Q: The target is bacterial acyl carrier protein, with this sequence: MADIETRVKEIIAEQLKVDDVANVTNEASFIDDLGADSLDTVQLIMELESEFDIEIPDEESTKIKTVQDAIDFIKANAK

The starting minibinder is: LSKEALQEVGRRILPKMKAYAKNPEVERQLVIIFHVFRANIRKIERGEIGIGQPDFSGLKDLDPDLVERAIRDFRAELRRAAAAQ

Predicted starting complex, target first:
Amino acid sequence: MADIETRVKEIIAEQLKVDDVANVTNEASFIDDLGADSLDTVQLIMELESEFDIEIPDEESTKIKTVQDAIDFIKANAK
Amino acid sequence: LSKEALQEVGRRILPKMKAYAKNPEVERQLVIIFHVFRANIRKIERGEIGIGQPDFSGLKDLDPDLVERAIRDFRAELRRAAAAQ
């Protein structure tokens, strides 16, 4: 759905306190580009699980490093 | 305890844990601790364990003072969520 990408970007901007959601580009790295630390990333994963009612295993969560990674995982696993 | 209440436990405990994070090593350990807490929350949500039965054995190699503080806060949030339902 077109809304998954938009919704994921909204959550990322909210959780990482990105002032302008236009900066949440698909290629952006949470840590390198959006200012997240390791705990911010974990909190983001938890919020994505909650919003999309999915479980993200710990080994998969370590692979989610960019906005596109989150979008791809959510699209493959959203109920 | 509802799924929403258990998700809120995770949401409430993470900022408390971030307040302990004074250096990268503590931050690294808190990530591990939170993953163990997530696993226990999932088991409680599924009815596999009760709120008094979390398993913290995955934390045995971490700083025991950090772990004790984190577990205390986690148990307090579980009790608060149970009281609010």
């Amino acid at each position: 759905m077109a809304d998954i990408e938009t919704r994921v970007k909204e959550i990322i901007a909210e959780q990482l306190k990105v002032d302008d959601v236009a900066n949440v580009t698909n290629e952006a790295s949470f840590i390198d580009d959006l200012g997240a630390d390791s705990l911010d990333t974990v909190q983001l994963i938890m919020e994505l699980e909650s919003e999309f009612d999915i479980e993200i295993p710990d080994e998969e969560s370590t692979k989610i490093k960019t906005v596109q990674d989150a979008i791809d995982f959510i699209k493959a696993n959203a109920k | 305890l509802s799924k929403e209440a258990l998700q809120e436990v995770g949401r409430r405990i993470l900022p408390k844990m971030k307040a302990y994070a004074k250096n990268p090593e503590v931050e690294r350990q808190l990530v591990i601790i939170f993953h163990v807490f997530r696993a226990n929350i999932r088991k409680i949500e599924r009815g596999e364990i009760g709120i008094g039965q979390p398993d913290f054995s995955g934390l045995k190699d971490l700083d025991p003072d950090l772990v004790e503080r984190a577990i205390r806060d986690f148990r307090a949030e579980l009790r608060r969520a149970a009281a609010a339902q």

A: All structures and binding changes discussed here are computed predictions, not experimental observations.

Q: Is the variant with binder substitutions Lys3Glu and Lys18Glu predicted to bind more tightly than the starting design?

A: No, far less tightly. On the binder's first helix, Lys3 forms a salt bridge with target Asp53, and Lys18 with target Asp37 and Asp40. The variant has no reliable pose. Glutamates would probably repel those aspartates, though neither substitution is isolated.

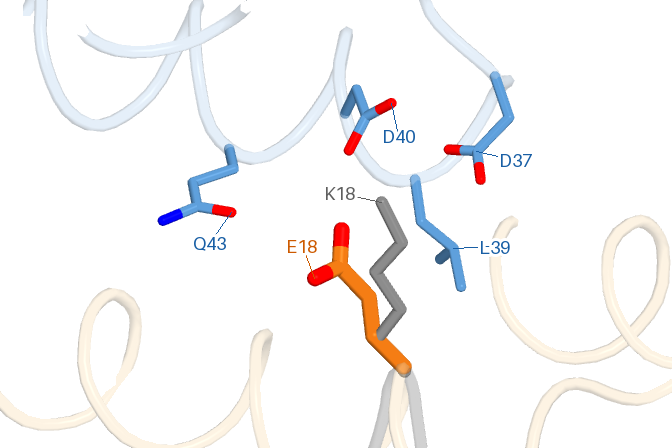
Lys18Glu near target Asp37, Leu39 and Asp40, with the old side chain gray, the new one orange and target residues blue. These views use one predicted model apiece and draw its polar contacts as dashes; the text goes by what most predictions agree on, which may be fewer bonds.

Q: Should I expect Lys18Ile to leave binding intact, or change it?

A: Change it, for the worse. Besides pairing with the two aspartates, binder Lys18 rests against target Leu39. Isoleucine could suit that leucine but offers no charge, which may explain why no dependable pose emerges. The starting design remains the running best.

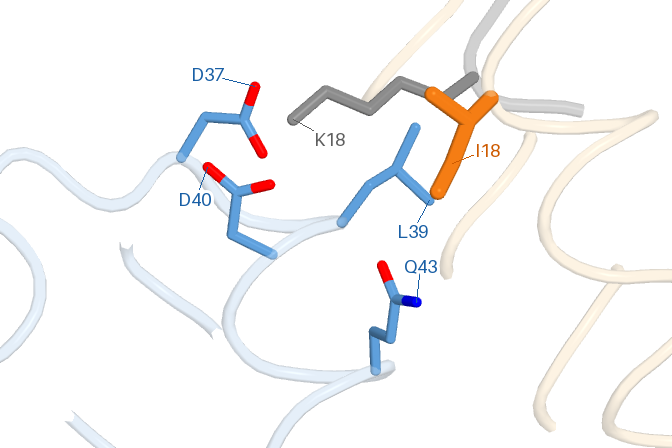
Lys18Ile beside target Asp37, Leu39 and Asp40.

Q: How does Ile13Met fare against the running best?

A: It fares better in the predictions and is carried forward. Neither side chain at this first-helix position steadily touches the target, so the effect may be indirect. Binder Gln7 switches its hydrogen bond from target Ser50 to Glu47, and binder Lys3 gains one to Ser50's backbone.

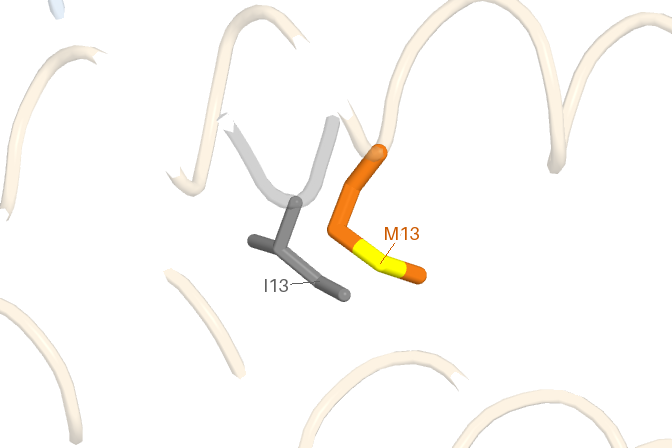
Ile13Met, with no target residue close enough to draw.

Q: Any predicted benefit from Glu27Arg with Leu30Tyr?

A: None, the pair is a liability. On the binder's second helix, Glu27 sits near the like-charged target Asp37 but hydrogen-bonds to the backbone of target Ser38. Arg27 gives up that bond and leans on target Leu39, which Tyr30 only grazes where Leu30 packed against it. Either loss could matter.

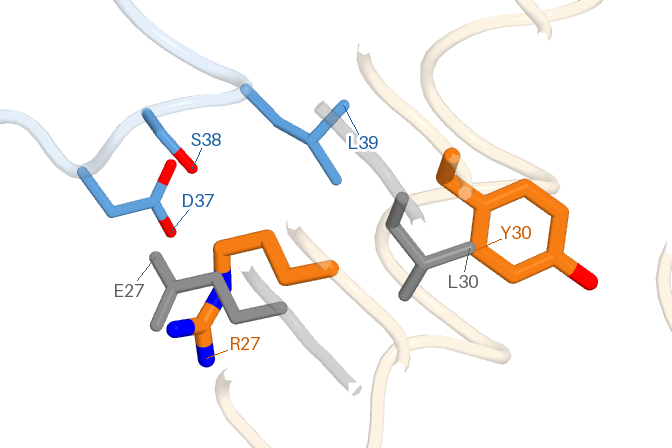
Glu27Arg and Leu30Tyr near target Asp37, Ser38 and Leu39.

Q: Could Lys18Arg boost predicted binding?

A: No, it is predicted to reduce binding. Arginine keeps the salt bridges to target Asp37 and Asp40 and adds contact with Leu39, but binder Lys3 and Gln7 lose their hydrogen bonds to target Ser50 and Glu47. Charge alone seems insufficient, and the bulkier group may shift the helix.

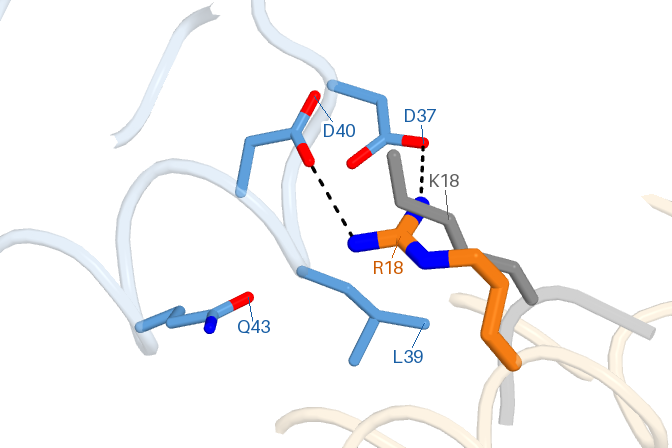
Lys18Arg beside target Asp37, Leu39 and Asp40.

Q: Is the Lys3Glu and Arg38Met variant predicted to bind more tightly than the running best?

A: No, much less tightly. Binder Lys3 touches target Ser50, while Arg38, on the second helix, pairs with target Glu49 and Asp58 and hydrogen-bonds to Ile56's backbone. Methionine can supply neither interaction, and no convincing pose forms. Both substitutions remove positive charge facing an acidic surface, so either could be responsible.

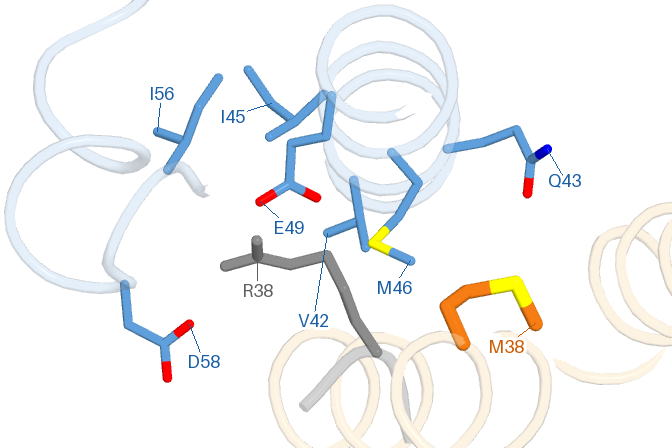
Arg38Met near target Met46, Glu49, Ile56 and Asp58.

Q: Should I expect Leu14Ile to preserve binding or alter it?

A: Alter it, for the worse. Leu14, on the binder's first helix, lies against target Leu39 and Gln43, whereas isoleucine keeps only Gln43. The hydrogen bonds from binder Lys3 and Gln7 also go. Branching closer to the backbone probably fits this spot less well.

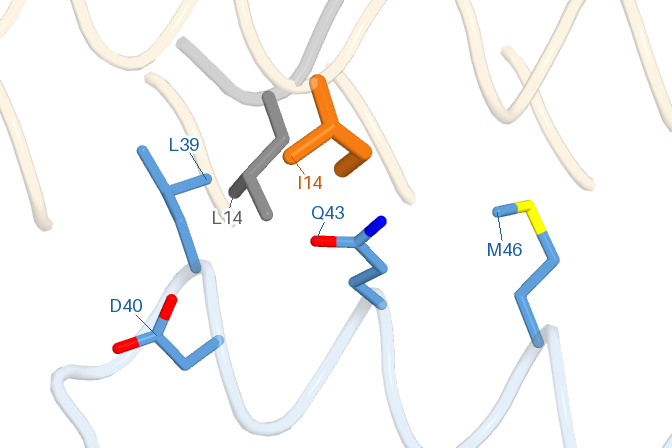
Leu14Ile near target Leu39 and Gln43.

Q: How does His35Met with Ile71Val compare with the running best?

A: It is predicted to fare better, and both substitutions are kept. His35, on the binder's second helix, contacts target Val42, and the flexible, nonpolar methionine reaches both Val42 and Asp58. Position 71, on the third helix, has no steady target contact either way. The added packing may help, but the credit cannot be divided.

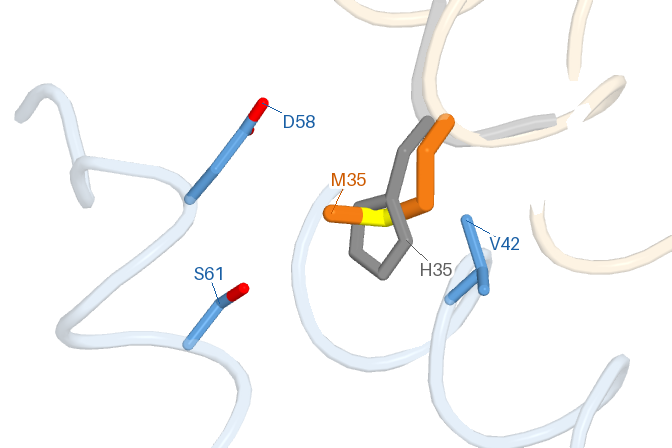
His35Met near target Val42, Asp58 and Ser61.

Q: Any computed benefit from Phe34Ile with Ala70His?

A: None, the combination does harm. Phe34, on the binder's second helix, spans target Leu39, Val42, Gln43 and Met46, while the smaller isoleucine retains only Val42. Binder position 70 makes no lasting target contact before or after. Losing the ring's coverage is a plausible cause, though unproven by this pair.

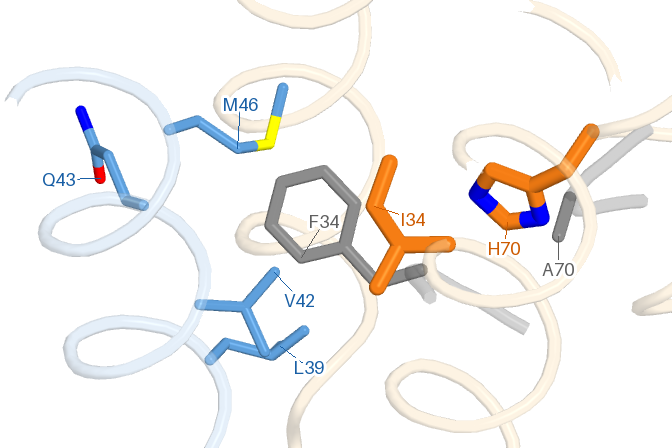
Phe34Ile and Ala70His, with target Leu39, Val42, Gln43 and Met46.

Q: Could Arg11Leu with Arg46Lys strengthen modelled binding?

A: No, predicted binding falls sharply. Binder Arg11, on the first helix, forms a salt bridge with target Glu47, and Arg46, on the second, with target Glu55. Leu11 merely nestles against target Met46 and Glu47, and the shorter Lys46 scarcely reaches Glu55. The new packing apparently cannot replace the lost charge pairs.

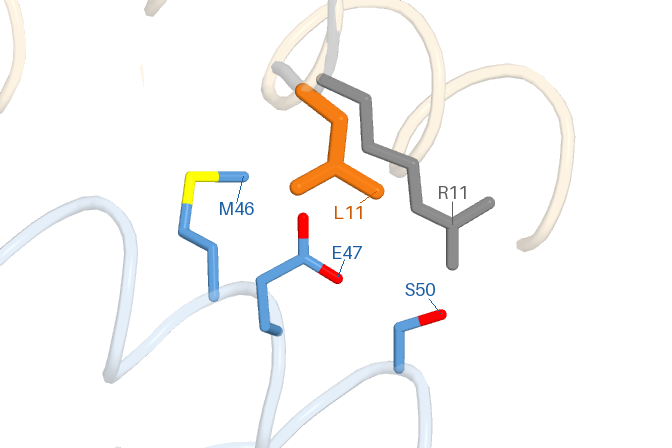
Arg11Leu near target Met46, Glu47 and Ser50, with the old binder laid onto the new pose.

Q: Is Gly58Ala predicted to bind more tightly than the running best?

A: No, about as tightly, and it is not adopted. This binder loop position has no steady target contact with either residue, so an extra methyl group presumably changes little.

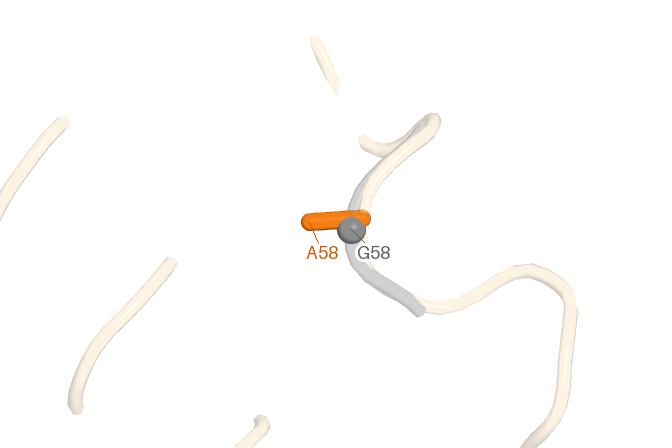
Gly58Ala, with no target residue near enough to show.

Q: Should I expect Ala21Lys with Phe34Ile to leave binding intact?

A: No, expect weaker binding. Ala21, in a binder loop, only brushes target Leu39, and lysine there gains a salt bridge with target Asp37. But Ile34 again holds only Val42 of the patch that phenylalanine covers. Any gain from the new bridge seems to be outweighed.

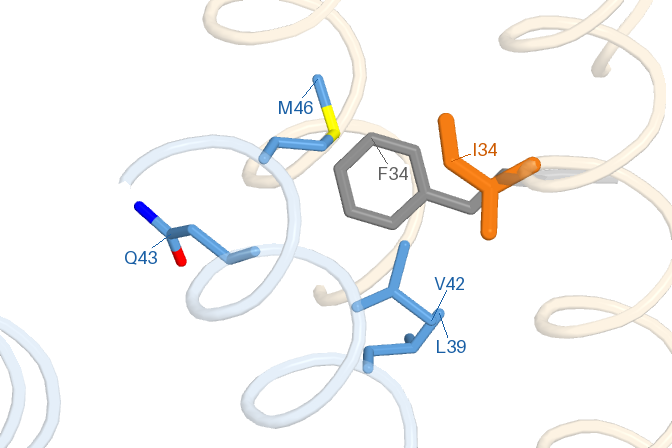
Phe34Ile facing target Leu39, Val42, Gln43 and Met46.

Q: How does Phe34Ile with Met35His fare?

A: Worse than the running best, by prediction. Restoring binder His35 gives a hydrogen bond to target Asp58 but surrenders methionine's contact with target Val42. Ile34 meanwhile loses Leu39, Gln43 and Met46, so nonpolar packing thins at neighboring positions.

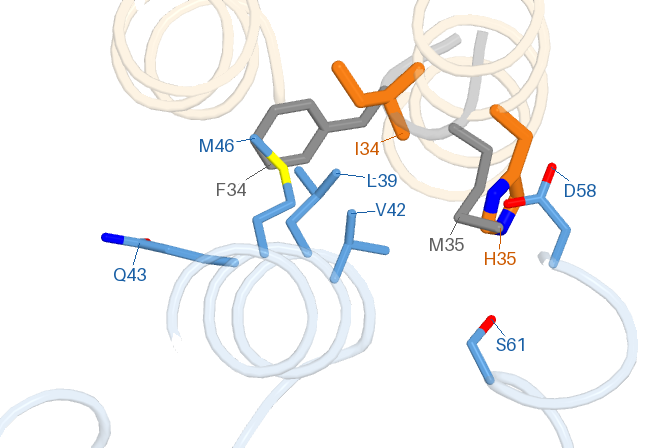
Phe34Ile and Met35His near target Leu39, Val42, Met46 and Asp58.

Q: Any predicted benefit from Lys3Leu with Phe34Tyr?

A: None, together they are a liability. Binder Tyr34 keeps the ring's contacts and adds a hydrogen bond to target Gln43. Leu3, however, loses lysine's salt bridge with target Asp53 and its hold on Ser50. That loss may be the cost, but tyrosine is not tested alone.

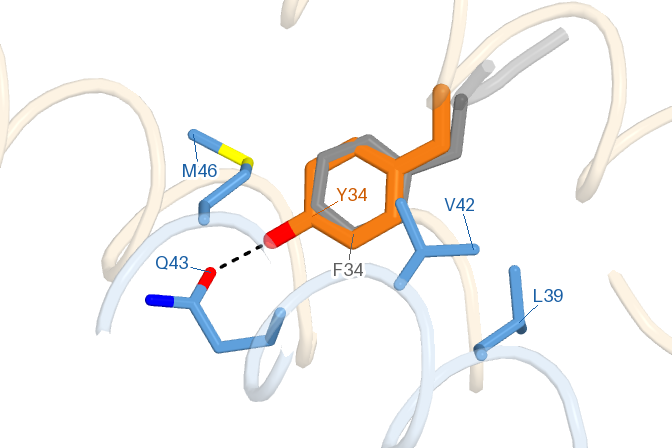
Phe34Tyr against target Leu39, Val42, Gln43 and Met46.

Q: Could Met17Ile with Phe34Ile improve computed binding?

A: No, the pair is predicted to weaken binding greatly. Met17, on the binder's first helix, and Phe34 both press on target Leu39. With isoleucines there, no trustworthy pose appears, perhaps because neither shorter side chain can cover that leucine.

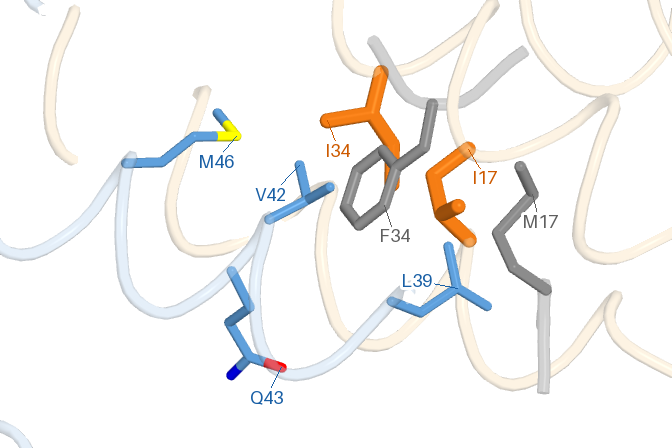
Phe34Ile and Met17Ile near target Leu39, Val42, Gln43 and Met46.

Q: Is Phe34Ile alone predicted to bind more tightly than the running best?

A: No, far less tightly. Isoleucine again keeps only target Val42, and binder Gln7 loses its hydrogen bonds to target Glu47 and Met46's backbone. This substitution is thus damaging by itself, suggesting that the broad ring helps seat the binder. The contacts do not show why some paired variants suffer less.

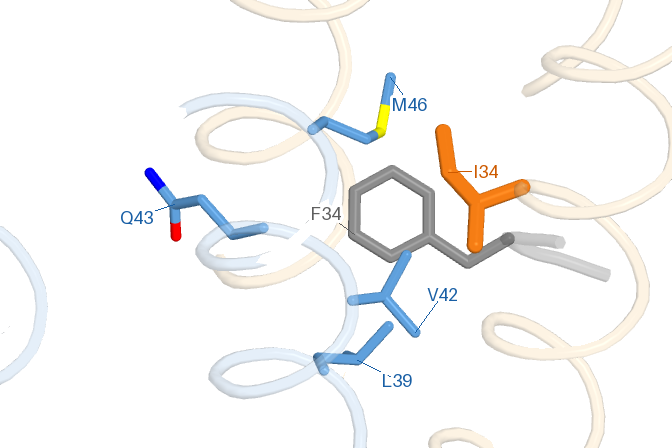
Phe34Ile alone, with target Leu39, Val42, Gln43 and Met46.

Q: Should I expect Ile32Glu with Arg38Lys to leave binding intact, or change it?

A: Change it, for the better, and both are carried forward. Binder Lys38 retains arginine's contacts with target Met46, Glu49 and Ile56's backbone, but drops the salt bridge to Asp58. Nearby, binder Arg42 gains a hydrogen bond to Met46's backbone and packs against Glu49. Position 32, also on the second helix, has no steady target contact either way. The contacts do not settle which substitution helps.

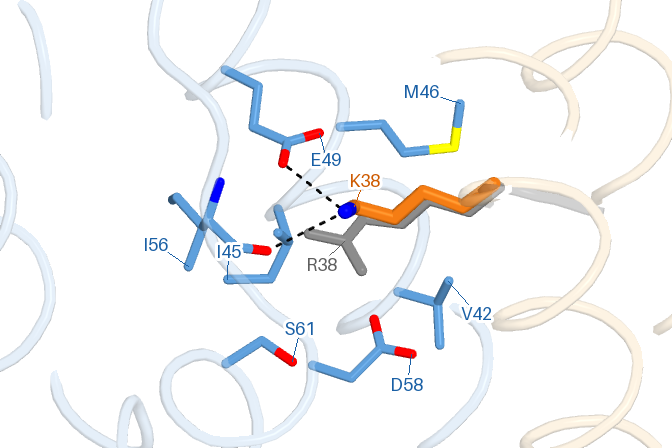
Arg38Lys near target Met46, Glu49, Ile56 and Asp58.

Q: Which design is best overall?

A: The one carrying Ile13Met, Ile32Glu, His35Met, Arg38Lys and Ile71Val, predicted to bind far better than the start: LSKEALQEVGRRMLPKMKAYAKNPEVERQLVEIFMVFKANIRKIERGEIGIGQPDFSGLKDLDPDLVERAVRDFRAELRRAAAAQ

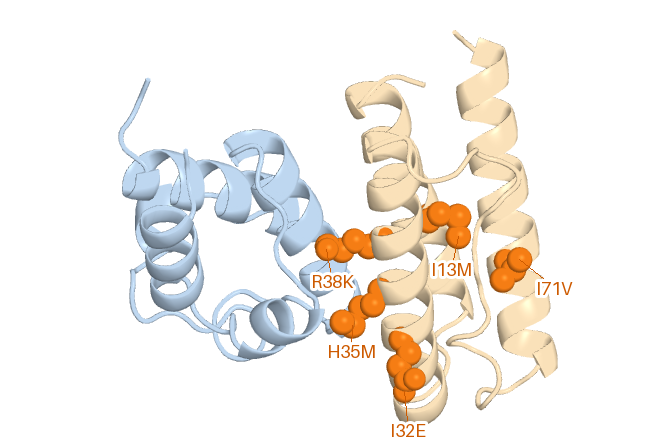
The final complex, with the target pale blue, the binder pale orange and side chains that differ from the start as orange spheres.

Q: What does this target want from a binder?

A: The predictions favor a nonpolar core bordered by positive charge. In the core, binder Leu14, Met17, Leu30, Val31, Phe34 and Met35 cover the patch around target Leu39 and Val42. Position 34 appears to need a broad ring, and position 14 prefers leucine to isoleucine.

Around it, binder Lys3 meets target Asp53, Arg11 meets Glu47, Lys18 meets Asp37 and Asp40, Lys38 and Arg42 meet Glu49, and Arg46 meets Glu55. Binder Gln7 and Glu27 add hydrogen bonds. Shape seems to matter alongside charge, since lysine beats arginine at position 18.

The predictions argue against isoleucine at binder positions 14, 18 and 34, and against acidic or nonpolar replacements for the salt-bridging residues, though most of those are tested only in pairs.